# Mutating a minibinder against a Kocuria YciI family protein

The target was a YciI family protein from Kocuria, or possibly one domain of it: MSVYALNYVYGGPQDILTEHRPAHRAFLRELHERGVVIVSGPLEGDAALIVLRADSAEEIERIIAEDPLVVHGVVTEHTIREWTVTIGSVGSDTSA

The starting design was a minibinder of 82 residues: SLSAAEIRNLKALLADADRAVAKGKPSWVAFYLERIGKILKRMGRPSTPGEFRFLRDFMRFLRRNRRKIRRLVREARRMAAQ

Predicted complex (target, then binder):
């Protein structure tokens, strides 16, 4: 299991994003409660960073296929990159 | 060819487009049609039963709503130009 940086780019009318934002946040909150999503937040420029634990990028693709913002086309592009934490920690301290 | 997930996405976008037409929301109609168009462009020539069924349903939707879609898309372009 590795840590990944998932970046979303949003498009379309702002009111479509607003309509689906509550369901999207509920989707991420559930993943956070299960330990899959570590942190998530908006970036400037109609974008977001989501940091996840997963076995592969393919698993993340399967997970986000059910994200309301993906399902309803608001996420116009995304990238998934494995991310290695070398300074600091996210979610848990494995050094102990 | 498109994955099962991409076919599900197209179906959801078509349902969204249909609802947007019924509600008369110009910018939403233009957005959903653009998203569908991009996926269809990436698909290219259809090759699977799911792809053919979606194209049939999409063409039926376009024919049924031709006047409304033309009017709403034109209005969306005017709104974007302001």
């Amino acid at each position: 299991m590795s840590v990944y940086a998932l970046n979303y780019v949003y498009g379309g009318p702002q009111d479509i994003l607003t309509e689906h934002r509550p369901a999207h946040r509920a989707f991420l909150r559930e993943l956070h409660e299960r330990g899959v999503v570590i942190v998530s937040g908006p970036l400037e420029g109609d974008a977001a960073l989501i940091v996840l634990r997963a076995d592969s990028a393919e698993e993340i693709e399967r997970i986000i296929a059910e994200d309301p913002l993906v399902v309803h086309g608001v996420v116009t592009e995304h990238t998934i990159r494995e991310w290695t934490v070398t300074i600091g920690s996210v979610g848990s301290d494995t050094s102990a | 060819s498109l994955s099962a997930a991409e076919i599900r996405n197209l179906k959801a976008l078509l349902a969204d487009a249909d609802r947007a037409v019924a509600k008369g929301k110009p910018s939403w109609v233009a957005f959903y049609l653009e998203r569908i168009g991009k996926i269809l462009k990436r698909m290219g020539r259809p090759s699977t039963p799911g792809e053919f069924r979606f194209l049939r349903d999409f063409m039926r939707f376009l024919r049924r709503n031709r006047r409304k879609i033309r009017r709403l898309v034109r209005e969306a372009r005017r709104m974007a130009a302001q």

The site on the target combined loop residues (G11, G12, P13 and G73), helical residues (including D15, I16, V71 and H72) and T76 on a strand. From the binder's first helix, N9 hydrogen-bonded to the backbone of target V71, and D16 to target H72. From its second helix, W28 lay against target D15, I16 and E19, with a hydrogen bond to D15, while F31 nestled among the target's loop residues and I16. Further along that helix, Y32 met target I16 and R35 rested on target T76.

All structures and outcomes were computed rather than measured, with each mutation judged by how a structure predictor scored the interface. Every candidate was made from the best design so far, called the current lead, and compared with it.

## Candidate 1: R to S at position 35

Changing R to S at position 35, in the binder's second helix, left predicted binding about the same. The long arginine had rested on target T76, whereas the short serine only grazed target G73. The T76 contact therefore seemed to contribute little, and the starting design remained the current lead.

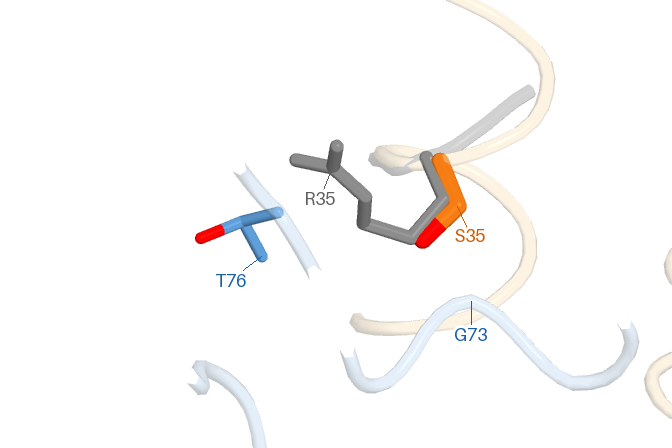
R to S at position 35, with the old side chain in gray, the new one in orange, and target G73 and T76 in blue. Throughout, dashed lines are the polar contacts of just the one model drawn; a bond that most other predictions lack is treated as absent in the text.

## Candidate 2: F to D at position 31

With F to D at position 31, predicted binding was far weaker, and the mutation was dropped. The phenylalanine had fitted against target G11, G12, P13, I16 and G73, but the aspartate variant could not be placed with confidence. Aspartate probably left that space underfilled while bringing a charge that is costly to shield from water.

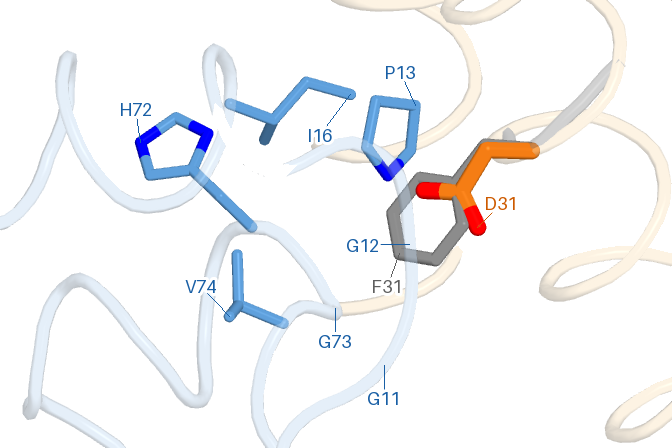
F to D at position 31, with the variant laid onto the earlier pose beside target G11, G12, P13, I16 and G73.

## Candidate 3: F to H at position 31

The mutation of F to H at position 31 was superior by the score, and this candidate became the current lead. Histidine kept contact with target G12, P13 and I16, gave up G11, and added a hydrogen bond to the backbone of target G73. A flat ring with polar nitrogens plausibly suited a spot where nonpolar side chains lay beside accessible backbone.

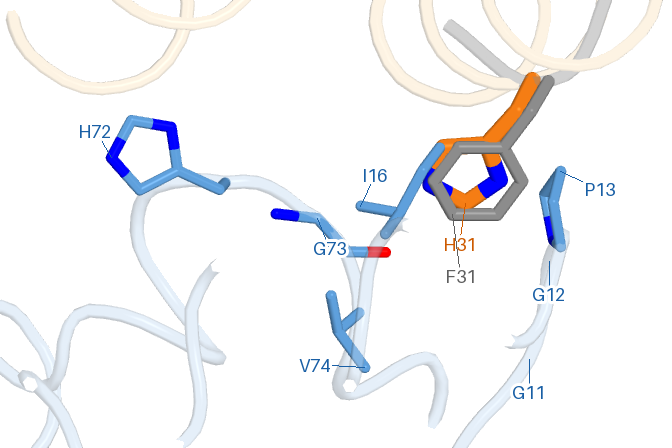
F to H at position 31, among target residues including G12, P13, I16 and G73.

## Candidate 4: A to L at position 12 and R to W at position 35

Pairing A to L at position 12 with R to W at position 35 brought a large predicted loss, so neither was kept. In the first helix, leucine pressed against target V71, which alanine had only brushed. Tryptophan met target G73 and T76, as arginine did in the current lead.

Elsewhere, binder H31 and Y32 gained hydrogen bonds to target H72, while the losses included the bond from binder N9 to target V71. The added bulk may have shifted the binder, although neither mutation could be blamed alone.

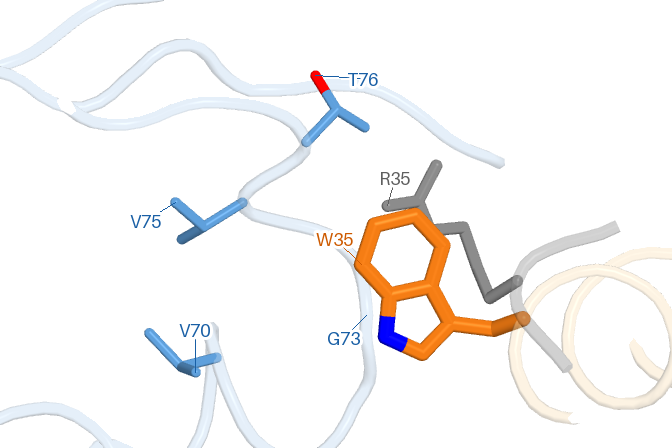
R to W at position 35, near target V70, G73, V75 and T76.

## Candidate 5: R to F at position 8 and D to M at position 16

Together, R to F at position 8 and D to M at position 16 were expected to hurt badly, and both were discarded. Binder R8 had formed a salt bridge with target E66, and binder D16 had touched and hydrogen-bonded to target H72. The nonpolar replacements could not reproduce that polar chemistry, and no reliable arrangement of the complex emerged. Their separate effects remained unknown.

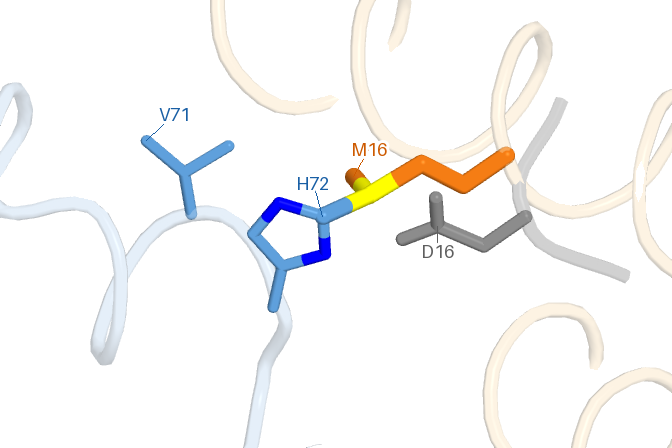
D to M at position 16, beside target V71 and H72.

## Candidate 6: A to T at position 12 and W to Y at position 28

Combining A to T at position 12 with W to Y at position 28 gave a predicted gain, and both were carried forward. Threonine made fuller contact with target V71 than alanine had. Tyrosine stayed against target P13, D15 and I16, without tryptophan's E19 contact or hydrogen bond to D15. Binder D16 also sat less snugly against target H72. A better fit may have outweighed the lost contacts, but this comparison could not divide the credit.

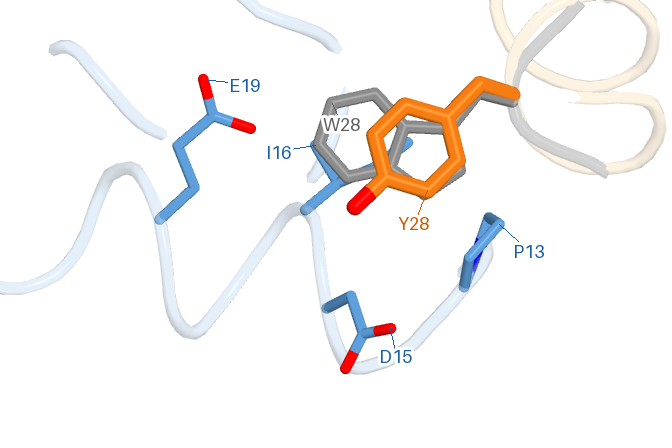
W to Y at position 28, with target P13, D15, I16 and E19.

## Candidate 7: Y to R at position 28

The candidate carrying Y to R at position 28 was predicted to bind more weakly, so tyrosine stayed. Arginine formed salt bridges with target D15 and E19 and still touched I16, but no longer lay against P13. Pairing opposite charges also means stripping water from them, which may explain why the bridges brought no net benefit.

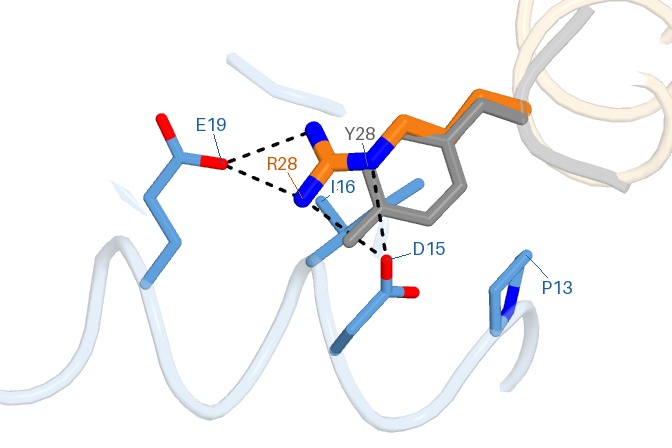
Y to R at position 28, near target P13, D15, I16 and E19.

## Candidate 8: Y to D at position 32

Mutating Y to D at position 32 made predicted binding much weaker, leaving the current lead in place. Tyrosine had leaned on target I16, and with aspartate the binder's placement became uncertain. A small, charged group was probably a poor partner for the branched hydrocarbon of isoleucine.

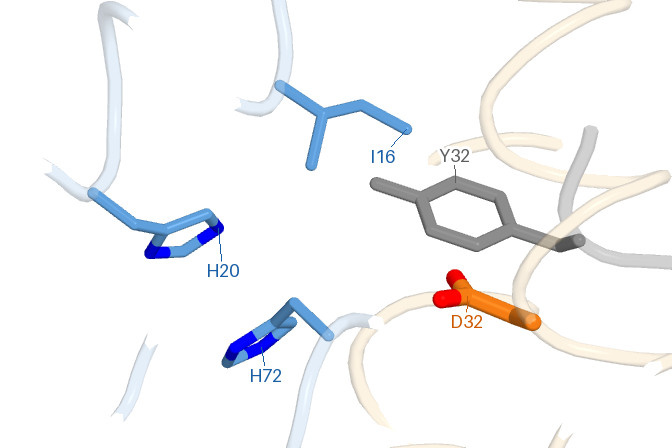
Y to D at position 32, with target I16, H20 and H72.

## Candidate 9: Y to L at position 32

The change of Y to L at position 32 was far inferior by the score and was set aside. The prediction gave no dependable binding geometry, so it could not show whether leucine took over tyrosine's contact with target I16. Nonpolar character alone appeared insufficient, and the ring's reach or flat shape may have mattered.

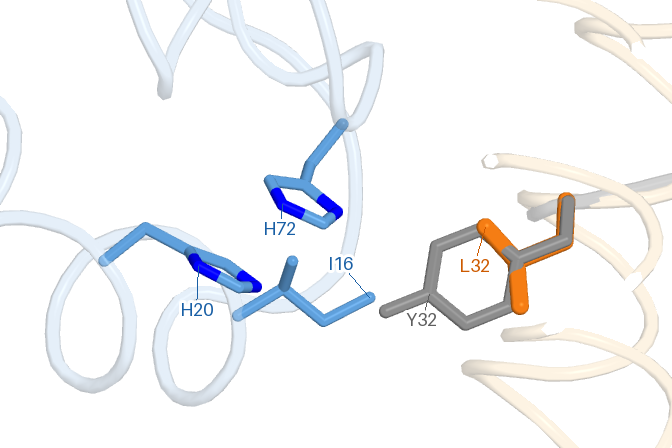
Y to L at position 32, with the variant laid onto the earlier pose near target I16, H20 and H72.

## Candidate 10: N to Q at position 9

Predicted binding was stronger after N to Q at position 9, which joined the current lead. Asparagine had hydrogen-bonded to the backbone of target V71. Glutamine, the same amide on a chain one carbon longer, bonded to the backbone of target V70 and lay against V71. The extra length apparently let this first-helix residue combine polar and nonpolar contact.

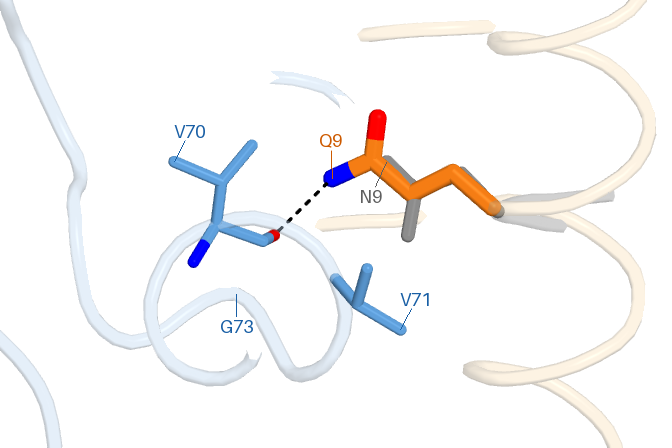
N to Q at position 9, beside target V70, V71 and G73.

## Candidate 11: Y to R at position 28, with binder Q9 present

In this background, Y to R at position 28 was roughly neutral by the score and was not adopted. Arginine again traded tyrosine's contact with target P13 for salt bridges to D15 and E19, now adding a hydrogen bond to the D15 backbone. Binder S27 picked up target P13, while binder R35 left target G73. The S27 contact may have compensated, suggesting that a mutation's cost depended on its surroundings.

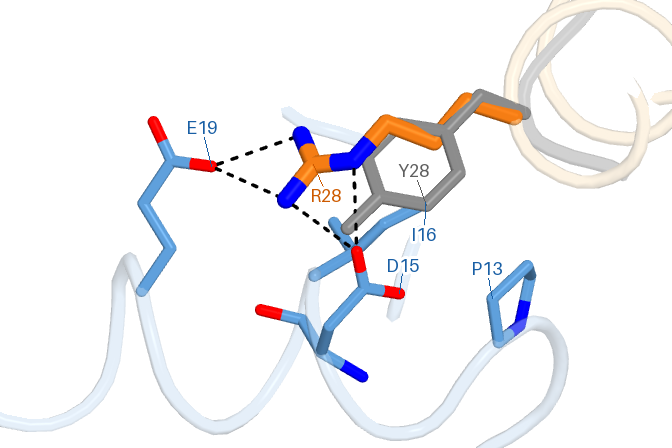
Y to R at position 28, shown with target P13, D15, I16 and E19.

## Candidate 12: Y to M at position 32

A predicted loss followed Y to M at position 32, and tyrosine was retained. Methionine preserved the contact with target I16, but binder Y28 left target P13 and D15 and hydrogen-bonded to E19. A new salt bridge from binder K25 to target D15 and a contact from binder S27 to target P13 did not make up the difference. Flexible methionine perhaps supplied the ring's reach without its shape.

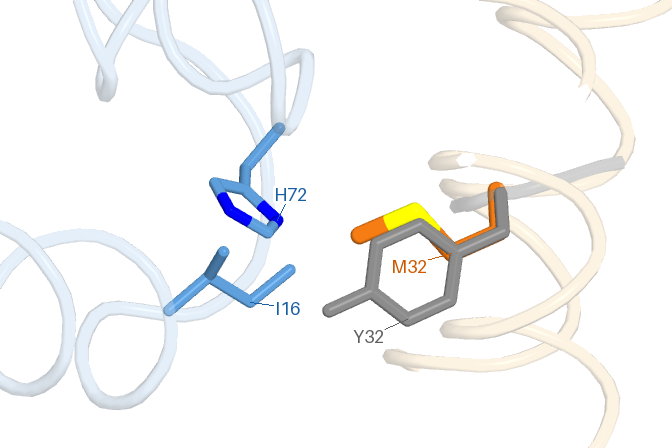
Y to M at position 32, next to target I16 and H72.

## Candidate 13: L to F at position 13 and Y to V at position 28

With L to F at position 13 and Y to V at position 28, the candidate was predicted to bind far more weakly and was discarded. In the first helix, phenylalanine extended leucine's contact with target H72 to G73. Valine reached target I16 but lost P13 and D15.

Binder Y32 and R35 gained hydrogen bonds to the target backbone, while binder Q9 stopped resting on target V71. Crowding at position 13, lost coverage at position 28, or both could have been responsible.

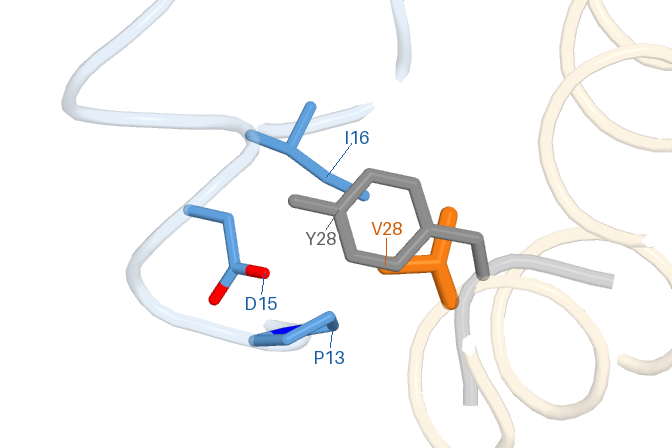
Y to V at position 28, near target P13, D15 and I16.

## Candidate 14: Y to W at position 28

Restoring the original residue through Y to W at position 28 produced a large predicted loss, so the current lead stood. Tryptophan kept tyrosine's contacts with target P13, D15 and I16, and added E19 and a hydrogen bond to D15. These contacts did not explain the result. The single mutation did show that tyrosine was favored in this background, suggesting that it had contributed in candidate 6.

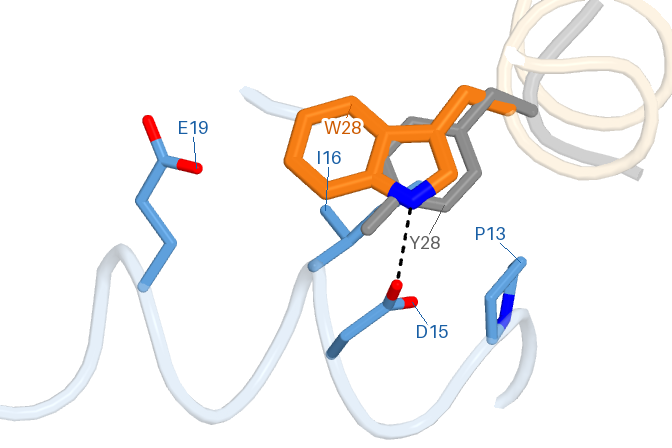
Y to W at position 28, beside target P13, D15, I16 and E19.

## Candidate 15: D to Q at position 16

Changing D to Q at position 16 was expected to hurt greatly, and aspartate stayed. Glutamine lay against target V71 instead of hydrogen-bonding to target H72, which bonded to binder H31 and Y32. Binder Q9 no longer rested on target V71, and binder Y28 exchanged target P13 and D15 for E19. The aspartate's bond may thus have helped to align both helices on the site.

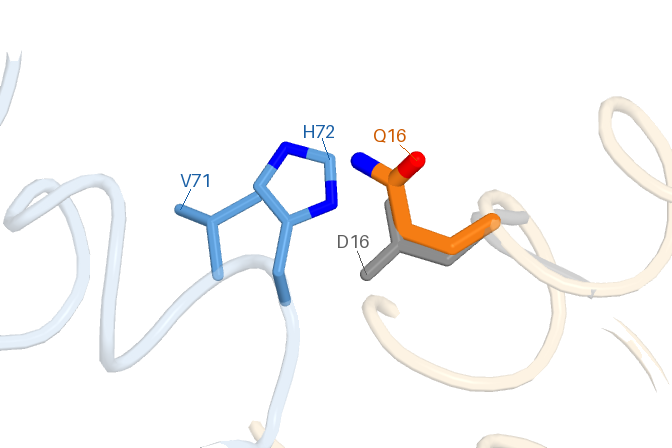
D to Q at position 16, with the old binder laid onto the new pose beside target V71 and H72.

## Candidate 16: G to A at position 50

Predicted binding was essentially unchanged by G to A at position 50, which was not kept. Neither residue, in the binder's third helix, made lasting contact with the target. Alanine generally favors helices more than glycine does, but any such benefit did not register at the interface.

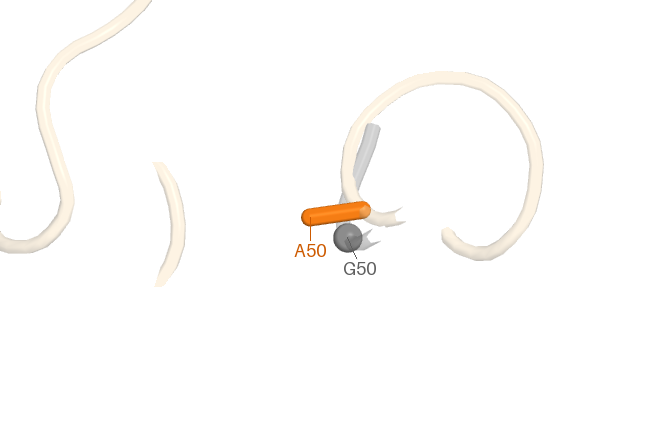
G to A at position 50, with no target residue close enough to be drawn.

## Candidate 17: R to Q at position 35

The candidate with R to Q at position 35 was about level with the current lead by the score and did not replace it. Glutamine kept arginine's contact with target G73 but lost T76. As with serine earlier, neither the positive charge nor the reach to T76 appeared necessary.

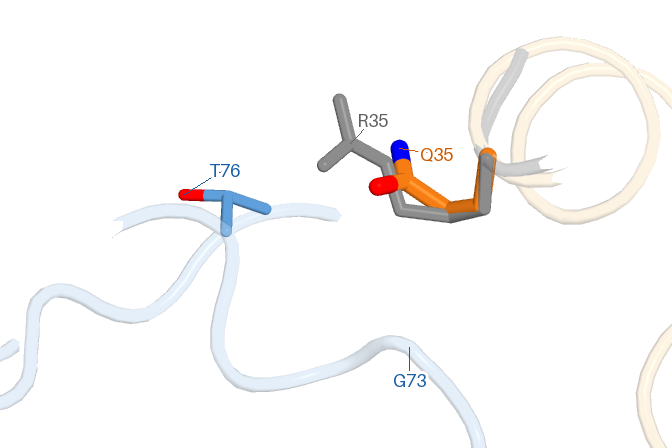
R to Q at position 35, with target G73 and T76.

## Candidate 18: L to N at position 13

After L to N at position 13, predicted binding was much weaker, so leucine was retained. Leucine had sat against target H72, whereas asparagine only skimmed V71. Binder Q9, H31 and R35 also lost their close fit against target V71, G12 and T76, respectively. Leucine's nonpolar surface probably helped to seat the wider interface.

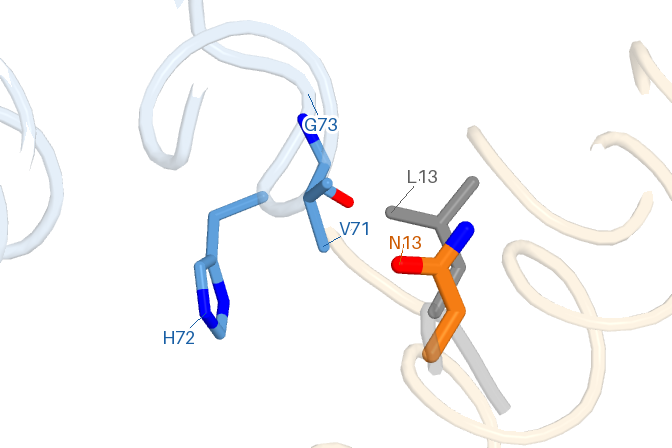
L to N at position 13, near target V71, H72 and G73.

## Candidate 19: D to Q at position 18 and Y to R at position 28

Joining D to Q at position 18 with Y to R at position 28 made no clear difference to predicted binding, and neither was adopted. Position 18, in the first helix, had no persistent target contact before or after. Arginine again formed salt bridges with target D15 and E19 and touched I16, while binder S27 took over tyrosine's contact with target P13. The resemblance to candidate 11 suggested that position 18 had little effect.

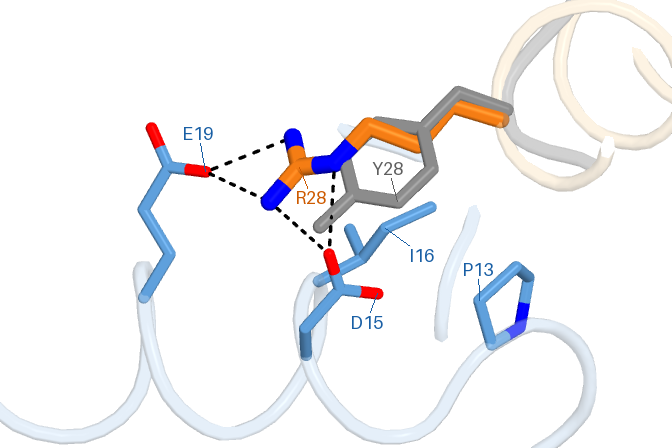
Y to R at position 28, alongside target P13, D15, I16 and E19.

## The final design

The best design overall was candidate 10: SLSAAEIRQLKTLLADADRAVAKGKPSYVAHYLERIGKILKRMGRPSTPGEFRFLRDFMRFLRRNRRKIRRLVREARRMAAQ

It carried N to Q at position 9, A to T at position 12, W to Y at position 28 and F to H at position 31. It was far superior to the starting design by the score, and its interface was predicted with confidence.

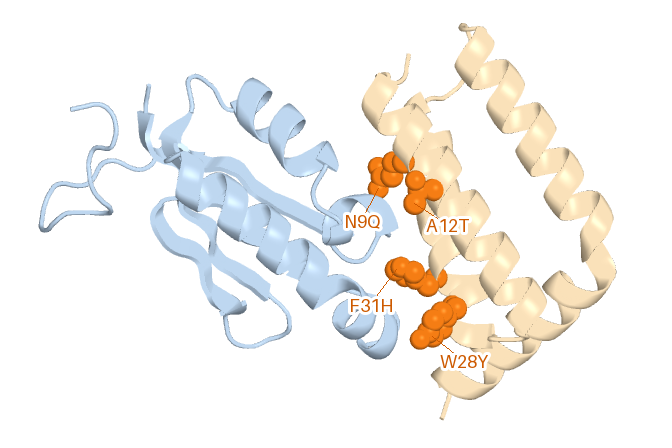
The whole final complex, with the target in pale blue, the binder in pale orange, and side chains that differ from the start as orange spheres.

## What the predictions favored for this target

On the binder's first helix, the predictions favored a close fit around target V70 to H72. That meant glutamine at position 9 to reach the backbone, leucine at 13 to lie against H72, and aspartate at 16 to hydrogen-bond to it. Binder T12 against target V71 and binder R8 paired with target E66 completed this face, though neither was tested alone.

On the second helix, they favored rings around target I16: tyrosine at positions 28 and 32, and histidine at 31, which also bonded to the backbone of target G73. Position 35 tolerated smaller polar residues, and mutations away from the interface offered no evident gain.

The predictions argued against aspartate at position 31 or 32, leucine or methionine at 32, asparagine at 13, glutamine at 16 and tryptophan at 28. Arginine at 28 at best matched tyrosine despite its salt bridges, so extra contacts alone were a poor guide to predicted binding.